# Nanobody mutations against 2-C-methyl-D-erythritol 2,4-cyclodiphosphate synthase

The target is 2-C-methyl-D-erythritol 2,4-cyclodiphosphate synthase, an enzyme of isoprenoid precursor biosynthesis. The starting nanobody is modelled on a patch of helices and loops that mixes hydrophobic and acidic side chains.

Target sequence: MRVGIGYDVHPLRAGRDLILGGVRIDHPTGLDGHSDADVLTHAVIDAVIGAAGLGDIGTLFPATDPLFKDASSLDMLSSAMEAVRGAGYRVVNVDCTLIAQEPRLQPHMAAMKSKLAERVGTDQVNIKGKSPEGLGALGQMAGIAAQAVATIEEVKHSPPPGAARRPPQGVGR

Starting nanobody: QLQLVESGGGLVQAGGSMRLSCAASRNIILFIPGWHRQAPGKQRELVAKIAFVFIAYADSVKGRFTISRDNTKNTVYLQMNSLKVEDTAVYYCAARDLLTGDEYWGQGTQVTVSS

The predicted pose of the binder on its target:
Amino acid sequence: MRVGIGYDVHPLRAGRDLILGGVRIDHPTGLDGHSDADVLTHAVIDAVIGAAGLGDIGTLFPATDPLFKDASSLDMLSSAMEAVRGAGYRVVNVDCTLIAQEPRLQPHMAAMKSKLAERVGTDQVNIKGKSPEGLGALGQMAGIAAQAVATIEEVKHSPPPGAARRPPQGVGR
Amino acid sequence: QLQLVESGGGLVQAGGSMRLSCAASRNIILFIPGWHRQAPGKQRELVAKIAFVFIAYADSVKGRFTISRDNTKNTVYLQMNSLKVEDTAVYYCAARDLLTGDEYWGQGTQVTVSS
């Protein structure tokens, strides 16, 4: 069992789309950044690759590589999960905190959870919305932040179904 | 530490098809593989690369070339269709180690497209 954490924050700007957990939310401001600035999905990416020991989002998706220009954060999560599975792990659960003064996030939680769970490969994705209570920059609506914690476990080989089973040999790939 | 061996090159008529293969000496799931080419008297250029779900092609080959990988065979492919004389080059397989940043290169395979 391994654990990773992720954190991300982006400023709110007029004229930007607000995308959280892959869900477009109707709102006068959106998050500013290089990609779609999906702060929740970025935190989840950092958590899963951190748990796998693969560095951070910048390790897999360098801002200097034009291959990732305009990439959607959900596609980046799918790629991160290919790397996590390639390292021999699967996600057990993800727990998230989404910190926003506005908009109200509760109507969107089920859709965000569903889009993240689909990419992560488990329904064990939880998202908590928290108000900064009007305090500080986040409470003055300068930005939105997200935190994520992910647990991962090693994937074990299964013996062939319906046959007399032998113990796995020390020949792996 | 990683060896890459290209195969499948040779002579083909313009308009024809060819598939290049790049066999890796070990699992390359945590590498970013790609194909490059160098025509006579020209600089080496990126043809295609595949980074998980993201794929990029040079503008000159879009719609004609397809990069793919088979993780069970540790092999990367370049399917080349509608070949043109200007596709004539030595084609190199490359892969970048995701964790170290080290790049590994094959010896190259000649592709010659005749009119």

Structures and outcomes alike come from computational prediction, not measurement. Numbering runs sequentially along each chain, without an antibody scheme. Each design mutates the incumbent, the best nanobody so far.

## Design 1: p.Leu98Val, p.Leu99Ile

In CDR3, Leu98 rests on target Leu60 and Leu99 on target Leu54. Predicted binding is essentially unchanged, so the incumbent stays. Both replacements keep their partners, suggesting that this patch tolerates different aliphatic shapes.

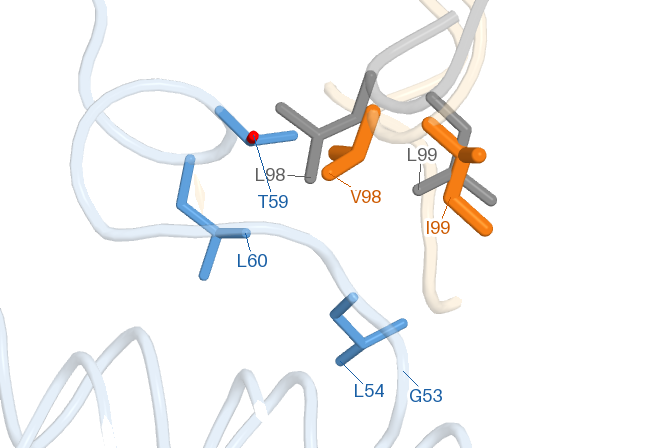
Mutations p.Leu98Val and p.Leu99Ile, with old side chains gray, new ones orange, and target residues, including Leu54 and Leu60, blue. These views use one predicted model apiece and draw its polar contacts as dashes; the text counts only contacts that most of the models share.

## Design 2: p.Leu30Asn, p.Lys49Asp

CDR1's Leu30 contacts target Leu54 and Ala83, while CDR2's Lys49 forms a salt bridge with target Asp65 and leans on Leu67. Predicted binding is far weaker, and both mutations are dropped. No reliable pose emerges. Aspartate may repel Asp65, and asparagine may suit the hydrophobic patch poorly.

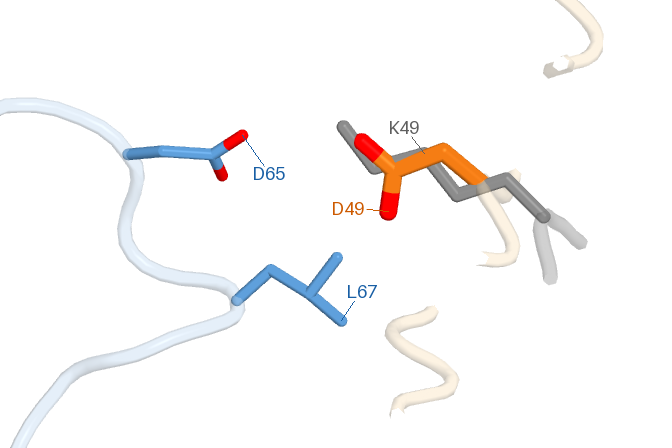
Mutation p.Lys49Asp with target Asp65 and Leu67.

## Design 3: p.Ile29Val, p.Phe52Leu, p.Ala56Thr

Ile29 in CDR1 meets target Gly86. In CDR2, Phe52 covers target Ser79, Glu82 and Ala83, and Ala56 grazes target Leu67. The incumbent holds, as predicted binding weakens sharply. The nanobody cannot be placed with confidence. Losing the broad ring against the helix is one possible cause.

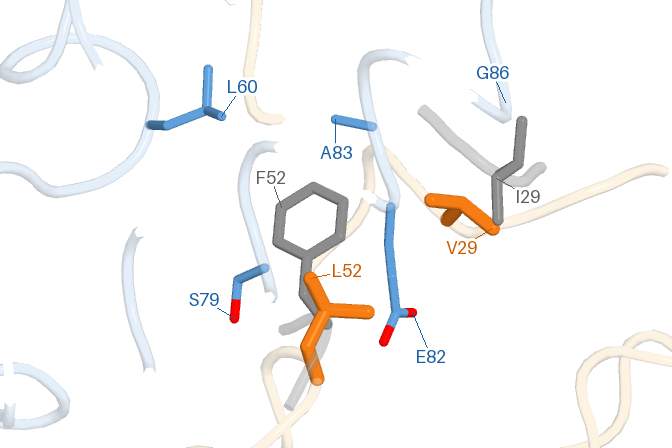
Mutations p.Phe52Leu and p.Ile29Val with target Ser79, Glu82, Ala83 and Gly86.

## Design 4: p.Phe52Met, p.Phe54Leu

Phe52 lies on the target helix, and its CDR2 neighbour Phe54 nestles among target Phe61, Leu67, Phe68, Ala71, Asp75 and Met76. Much weaker predicted binding rules this pair out. The pose is uncertain, but both replacements are hydrophobic, so aromatic size or shape probably matters.

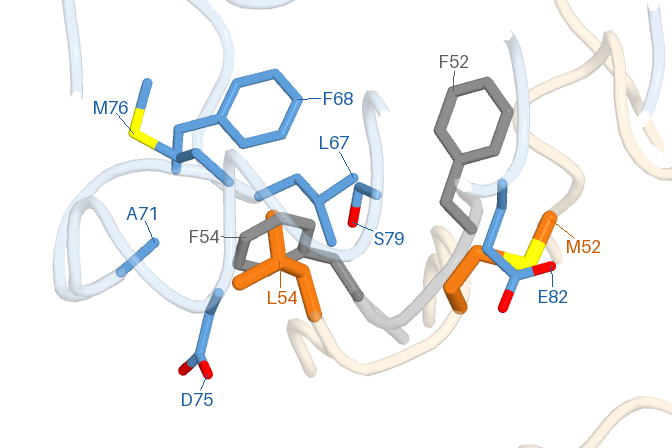
Mutations p.Phe52Met and p.Phe54Leu with target Leu67, Phe68, Met76 and Ser79.

## Design 5: p.Phe52Gln, p.Leu99Gln

Glutamine replaces Phe52, on the helix around target Ala83, and Leu99, on target Leu54. Predicted binding becomes far weaker, and neither is kept. No dependable pose is found, plausibly because polar amides substitute poorly for nonpolar packing.

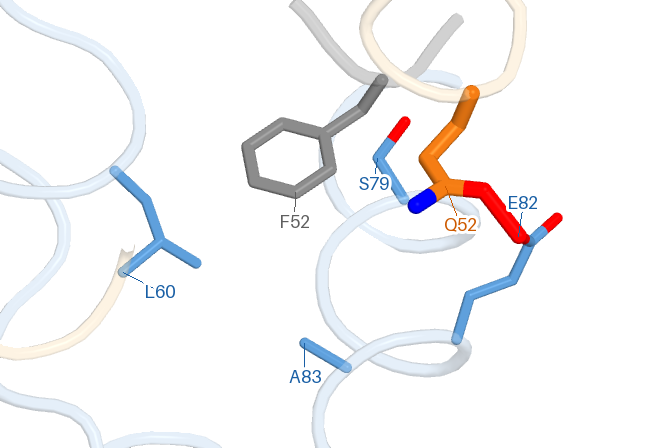
Mutation p.Phe52Gln with target Leu60, Ser79, Glu82 and Ala83.

## Design 6: p.Phe52His, p.Val53Tyr

Beside Phe52 and its helix contacts, Val53 touches target Asp75 and hydrogen-bonds through its backbone to target Ser79. The pair is rejected, with much weaker predicted binding. Its placement is unresolved. Histidine may be too small or polar, or tyrosine too bulky.

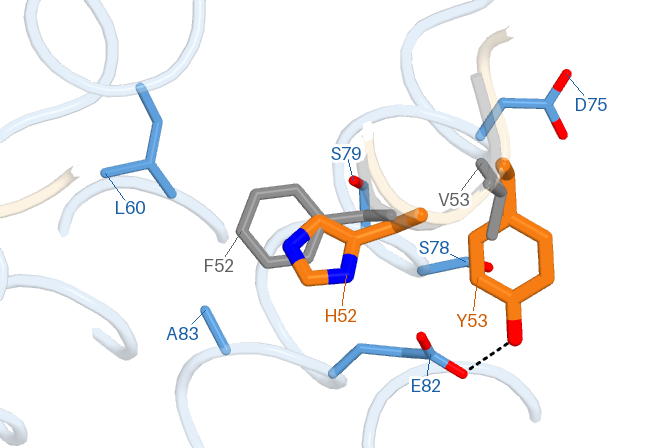
Mutations p.Phe52His and p.Val53Tyr with target Asp75, Ser79, Glu82 and Ala83.

## Design 7: p.Ile55Thr, p.Gly101Lys

Ile55 in CDR2 only brushes target Leu67, and Gly101 in CDR3 has no consistent partner. Predicted binding is far stronger, making this the incumbent.

Thr55 still brushes Leu67, and Lys101 just reaches target Thr59 and Pro62. Binder Ile32 gains target Leu67, Phe52 trades target Glu82 for Phe61, Ile29 moves from target Gly86 to Glu82, and Leu30 loses target Leu54. The mutated residues' faint contacts do not explain the gain, though the surrounding repacking might.

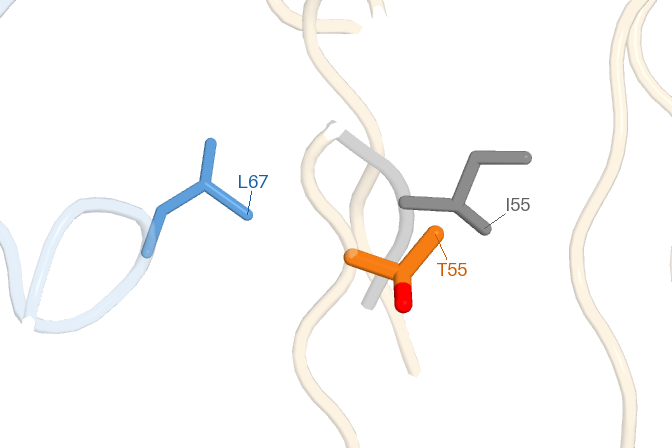
Mutation p.Ile55Thr with target Leu67.

## Design 8: p.Leu30Tyr, p.Ala51Leu

Leu30 now sits on target Ala83, and CDR2's Ala51 on target Phe68. Enlarging both leaves predicted binding far weaker, so the incumbent remains.

Tyr30 contacts target Leu54 and Ala83 and hydrogen-bonds to the backbone of Ala83 and Ala87. Leu51 meets target Leu67 and Phe68. However, the pose shifts, separating binder Ile32 from target Leu67 and breaking binder Asn71's hydrogen bond to target Glu82. Crowding at position 51 may outweigh the added contacts.

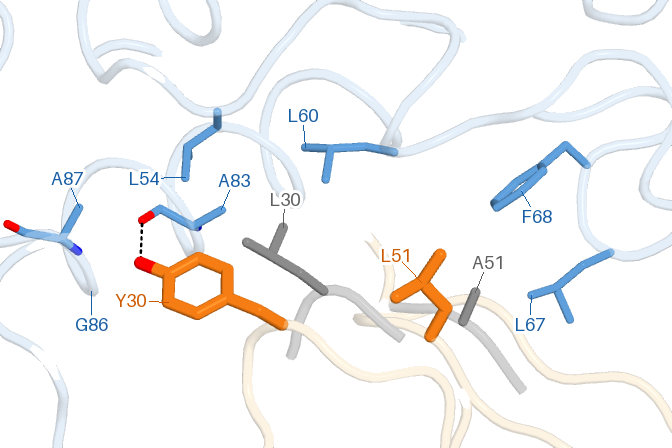
Mutations p.Leu30Tyr and p.Ala51Leu with target Leu54, Leu67, Phe68, Ala83 and Ala87.

## Design 9: p.Phe31Leu, p.Ala56Gly

Phe31 in CDR1 lacks a stable target contact, while Ala56 lies against target Leu67. Predicted binding hardly changes, and neither mutation is adopted. Leu31 also has no partner. Gly56 only skims Leu67 and binder Ile32 loses it, apparently at little cost.

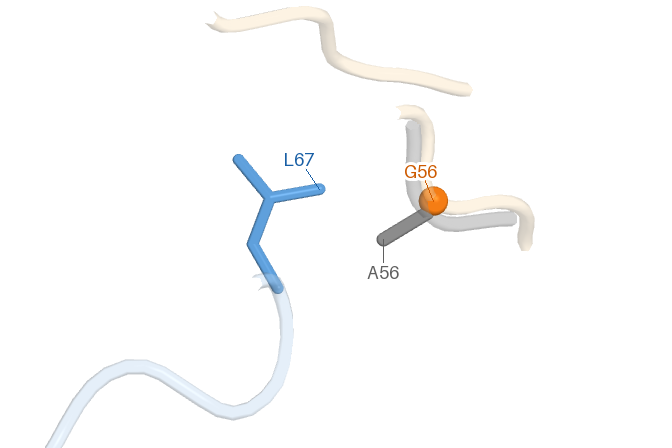
Mutation p.Ala56Gly with target Leu67.

## Design 10: p.Phe31Leu, p.Pro33Ile

Neither CDR1 residue consistently touches the target. The pair gives stronger predicted binding and becomes the incumbent. The replacements also lack steady contacts, but binder Leu98 gains target Pro62 while Ile32 loses target Leu67. Since p.Phe31Leu also appears in the neutral design 9, replacing proline is the likelier cause, perhaps by letting the loops resettle.

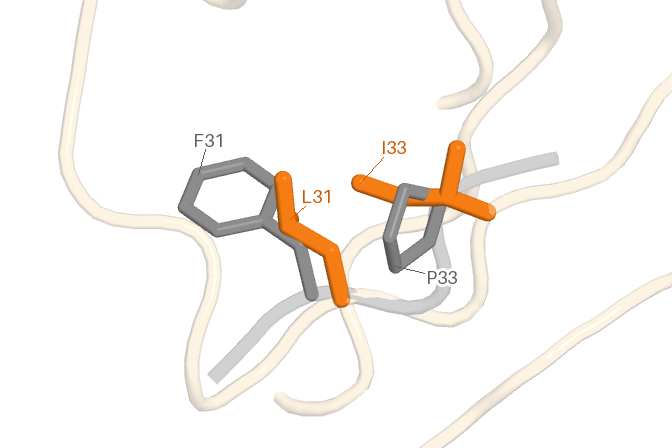
Mutations p.Phe31Leu and p.Pro33Ile, with no target residue near enough to draw.

## Design 11: p.Ile29Leu, p.Leu30Phe, p.Ala51Val

Ile29 contacts target Glu82 and Ala83, Leu30 lightly touches target Leu54, Leu60 and Ala83, and Ala51 meets target Phe68. Predicted binding is weaker, and the set is discarded.

Phe30 engages the same partners more fully and Val51 adds target Leu67, but Leu29 keeps only Glu82 and binder Leu99 loses target Leu54. Added bulk may displace useful packing nearby.

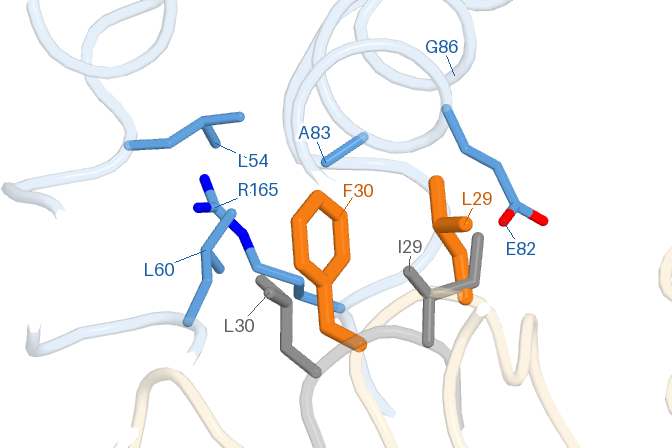
Mutations p.Leu30Phe and p.Ile29Leu with target Leu54, Leu60, Glu82 and Ala83.

## Design 12: p.Thr55Ser, p.Leu98Thr

Thr55 grazes target Leu67, while Leu98 spans target Leu60 and Pro62. With predicted binding weaker, the incumbent stands. Ser55 keeps the light contact and binder Ile32 gains target Phe68, but Thr98 reaches only Leu60. Reduced hydrophobic coverage at position 98 is a plausible reason.

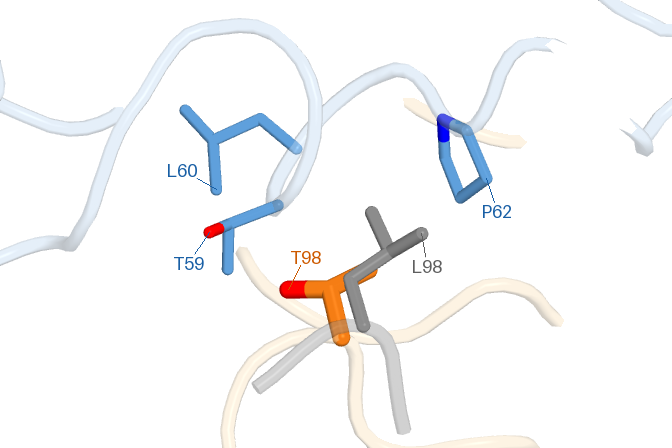
Mutation p.Leu98Thr with target Thr59, Leu60 and Pro62.

## Design 13: p.Val53Ile, p.Lys101Gly

Val53 sits loosely by target Asp75 and Ser79, and Lys101 by target Thr59. Predicted binding is about the same, so both original residues stay. Ile53 settles against Asp75, and Gly101 has no steady partner. Lysine seems dispensable, hinting that Thr55 matters more in design 7, although Ile53 could mask a loss.

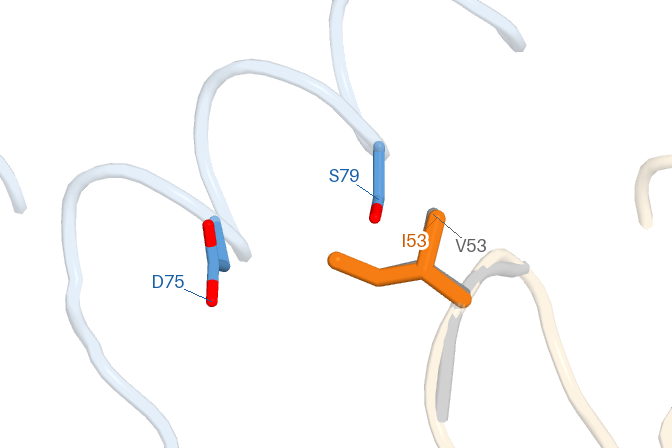
Mutation p.Val53Ile with target Asp75 and Ser79.

## Design 14: p.Ile29Tyr, p.Lys49Phe, p.Lys101Leu

Ile29 rests on target Glu82 and Ala83, Lys49 pairs with target Asp65 and contacts Leu67, and Lys101 skims target Thr59. Predicted binding ends up far weaker, and none is retained.

Tyr29 contacts target Ala83 and Gly86, hydrogen-bonding to the latter's backbone. Phe49 scarcely reaches Leu67, Leu101 has no stable contact, and binder Leu98 loses target Pro62. As in design 2, the missing salt bridge is a likely contributor.

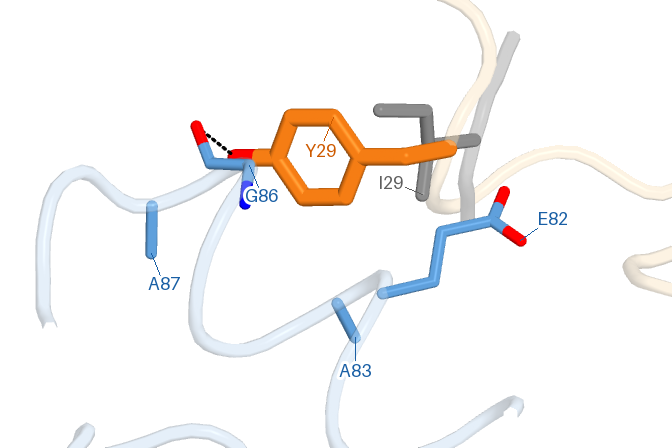
Mutation p.Ile29Tyr with target Glu82, Ala83, Gly86 and Ala87.

## Design 15: p.Leu30Tyr, p.Thr55Tyr, p.Ala56Leu

Leu30 makes light contact with target Leu54, Leu60 and Ala83, as Thr55 and Ala56 do with target Leu67. Stronger predicted binding makes this the incumbent.

The pose shifts and the target's C-terminal tail joins the interface. Tyr55 lies along target Pro168, Gly170, Val171 and Gly172, sharing a backbone hydrogen bond with Val171. Leu56 contacts target Pro66, Leu67 and Arg173. Binder Ile32 gains target Leu67 and Phe68, and Phe52 replaces Ile29 on target Glu82.

Tyr30 repeats its design 8 contacts, which casts further suspicion on Leu51 there. Strand-like pairing with the tail may explain the gain, but no mutation is tested alone.

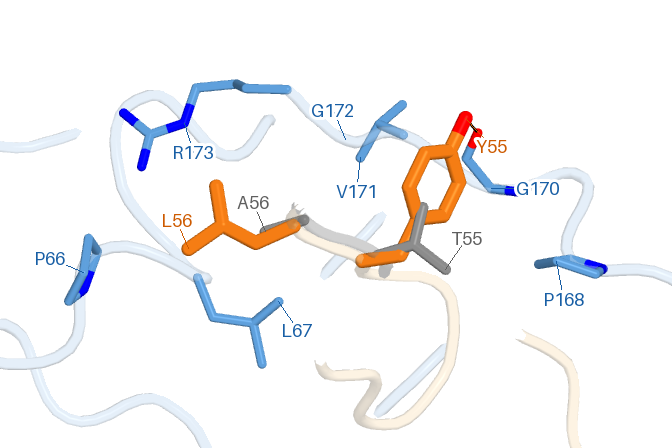
Mutations p.Thr55Tyr and p.Ala56Leu, with the old binder overlaid on the new pose, beside target Pro66, Leu67, Pro168, Val171 and Arg173.

## The resulting nanobody

Design 15 is best overall, with far stronger predicted binding than the start and a confidently modelled interface. It carries p.Leu30Tyr, p.Phe31Leu, p.Pro33Ile, p.Ile55Tyr, p.Ala56Leu and p.Gly101Lys.

Final sequence: QLQLVESGGGLVQAGGSMRLSCAASRNIIYLIIGWHRQAPGKQRELVAKIAFVFYLYADSVKGRFTISRDNTKNTVYLQMNSLKVEDTAVYYCAARDLLTKDEYWGQGTQVTVSS

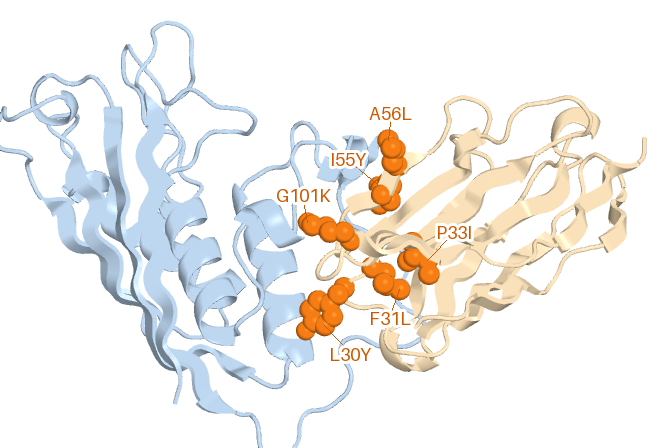
The final complex, with the target pale blue, the nanobody pale orange and side chains that differ from the start as orange spheres.

## What this target wants from a binder

The predictions favor an aromatic CDR2 core, with Phe52 against the helix around target Ala83 and Phe54 among target Phe61, Leu67, Phe68 and Met76. Beside it, they favor Lys49 opposite target Asp65 and a small Ala51.

Around that core, they favor aliphatic residues at binder positions 98 and 99, and Tyr30, Tyr55 and Leu56 together, the last two engaging the target's tail. In the final model, binder Val53 and Tyr57 extend the backbone pairing with that tail, while framework Arg69 and Asn71 hold target Glu82. Binder Leu31 and Ile33 appear to help indirectly as a pair.

The predictions disfavor designs that replace the CDR2 phenylalanines, remove the positive charge at 49, enlarge 51, or make 98 or 99 polar. Because every design combines mutations, these position-level preferences remain inferences.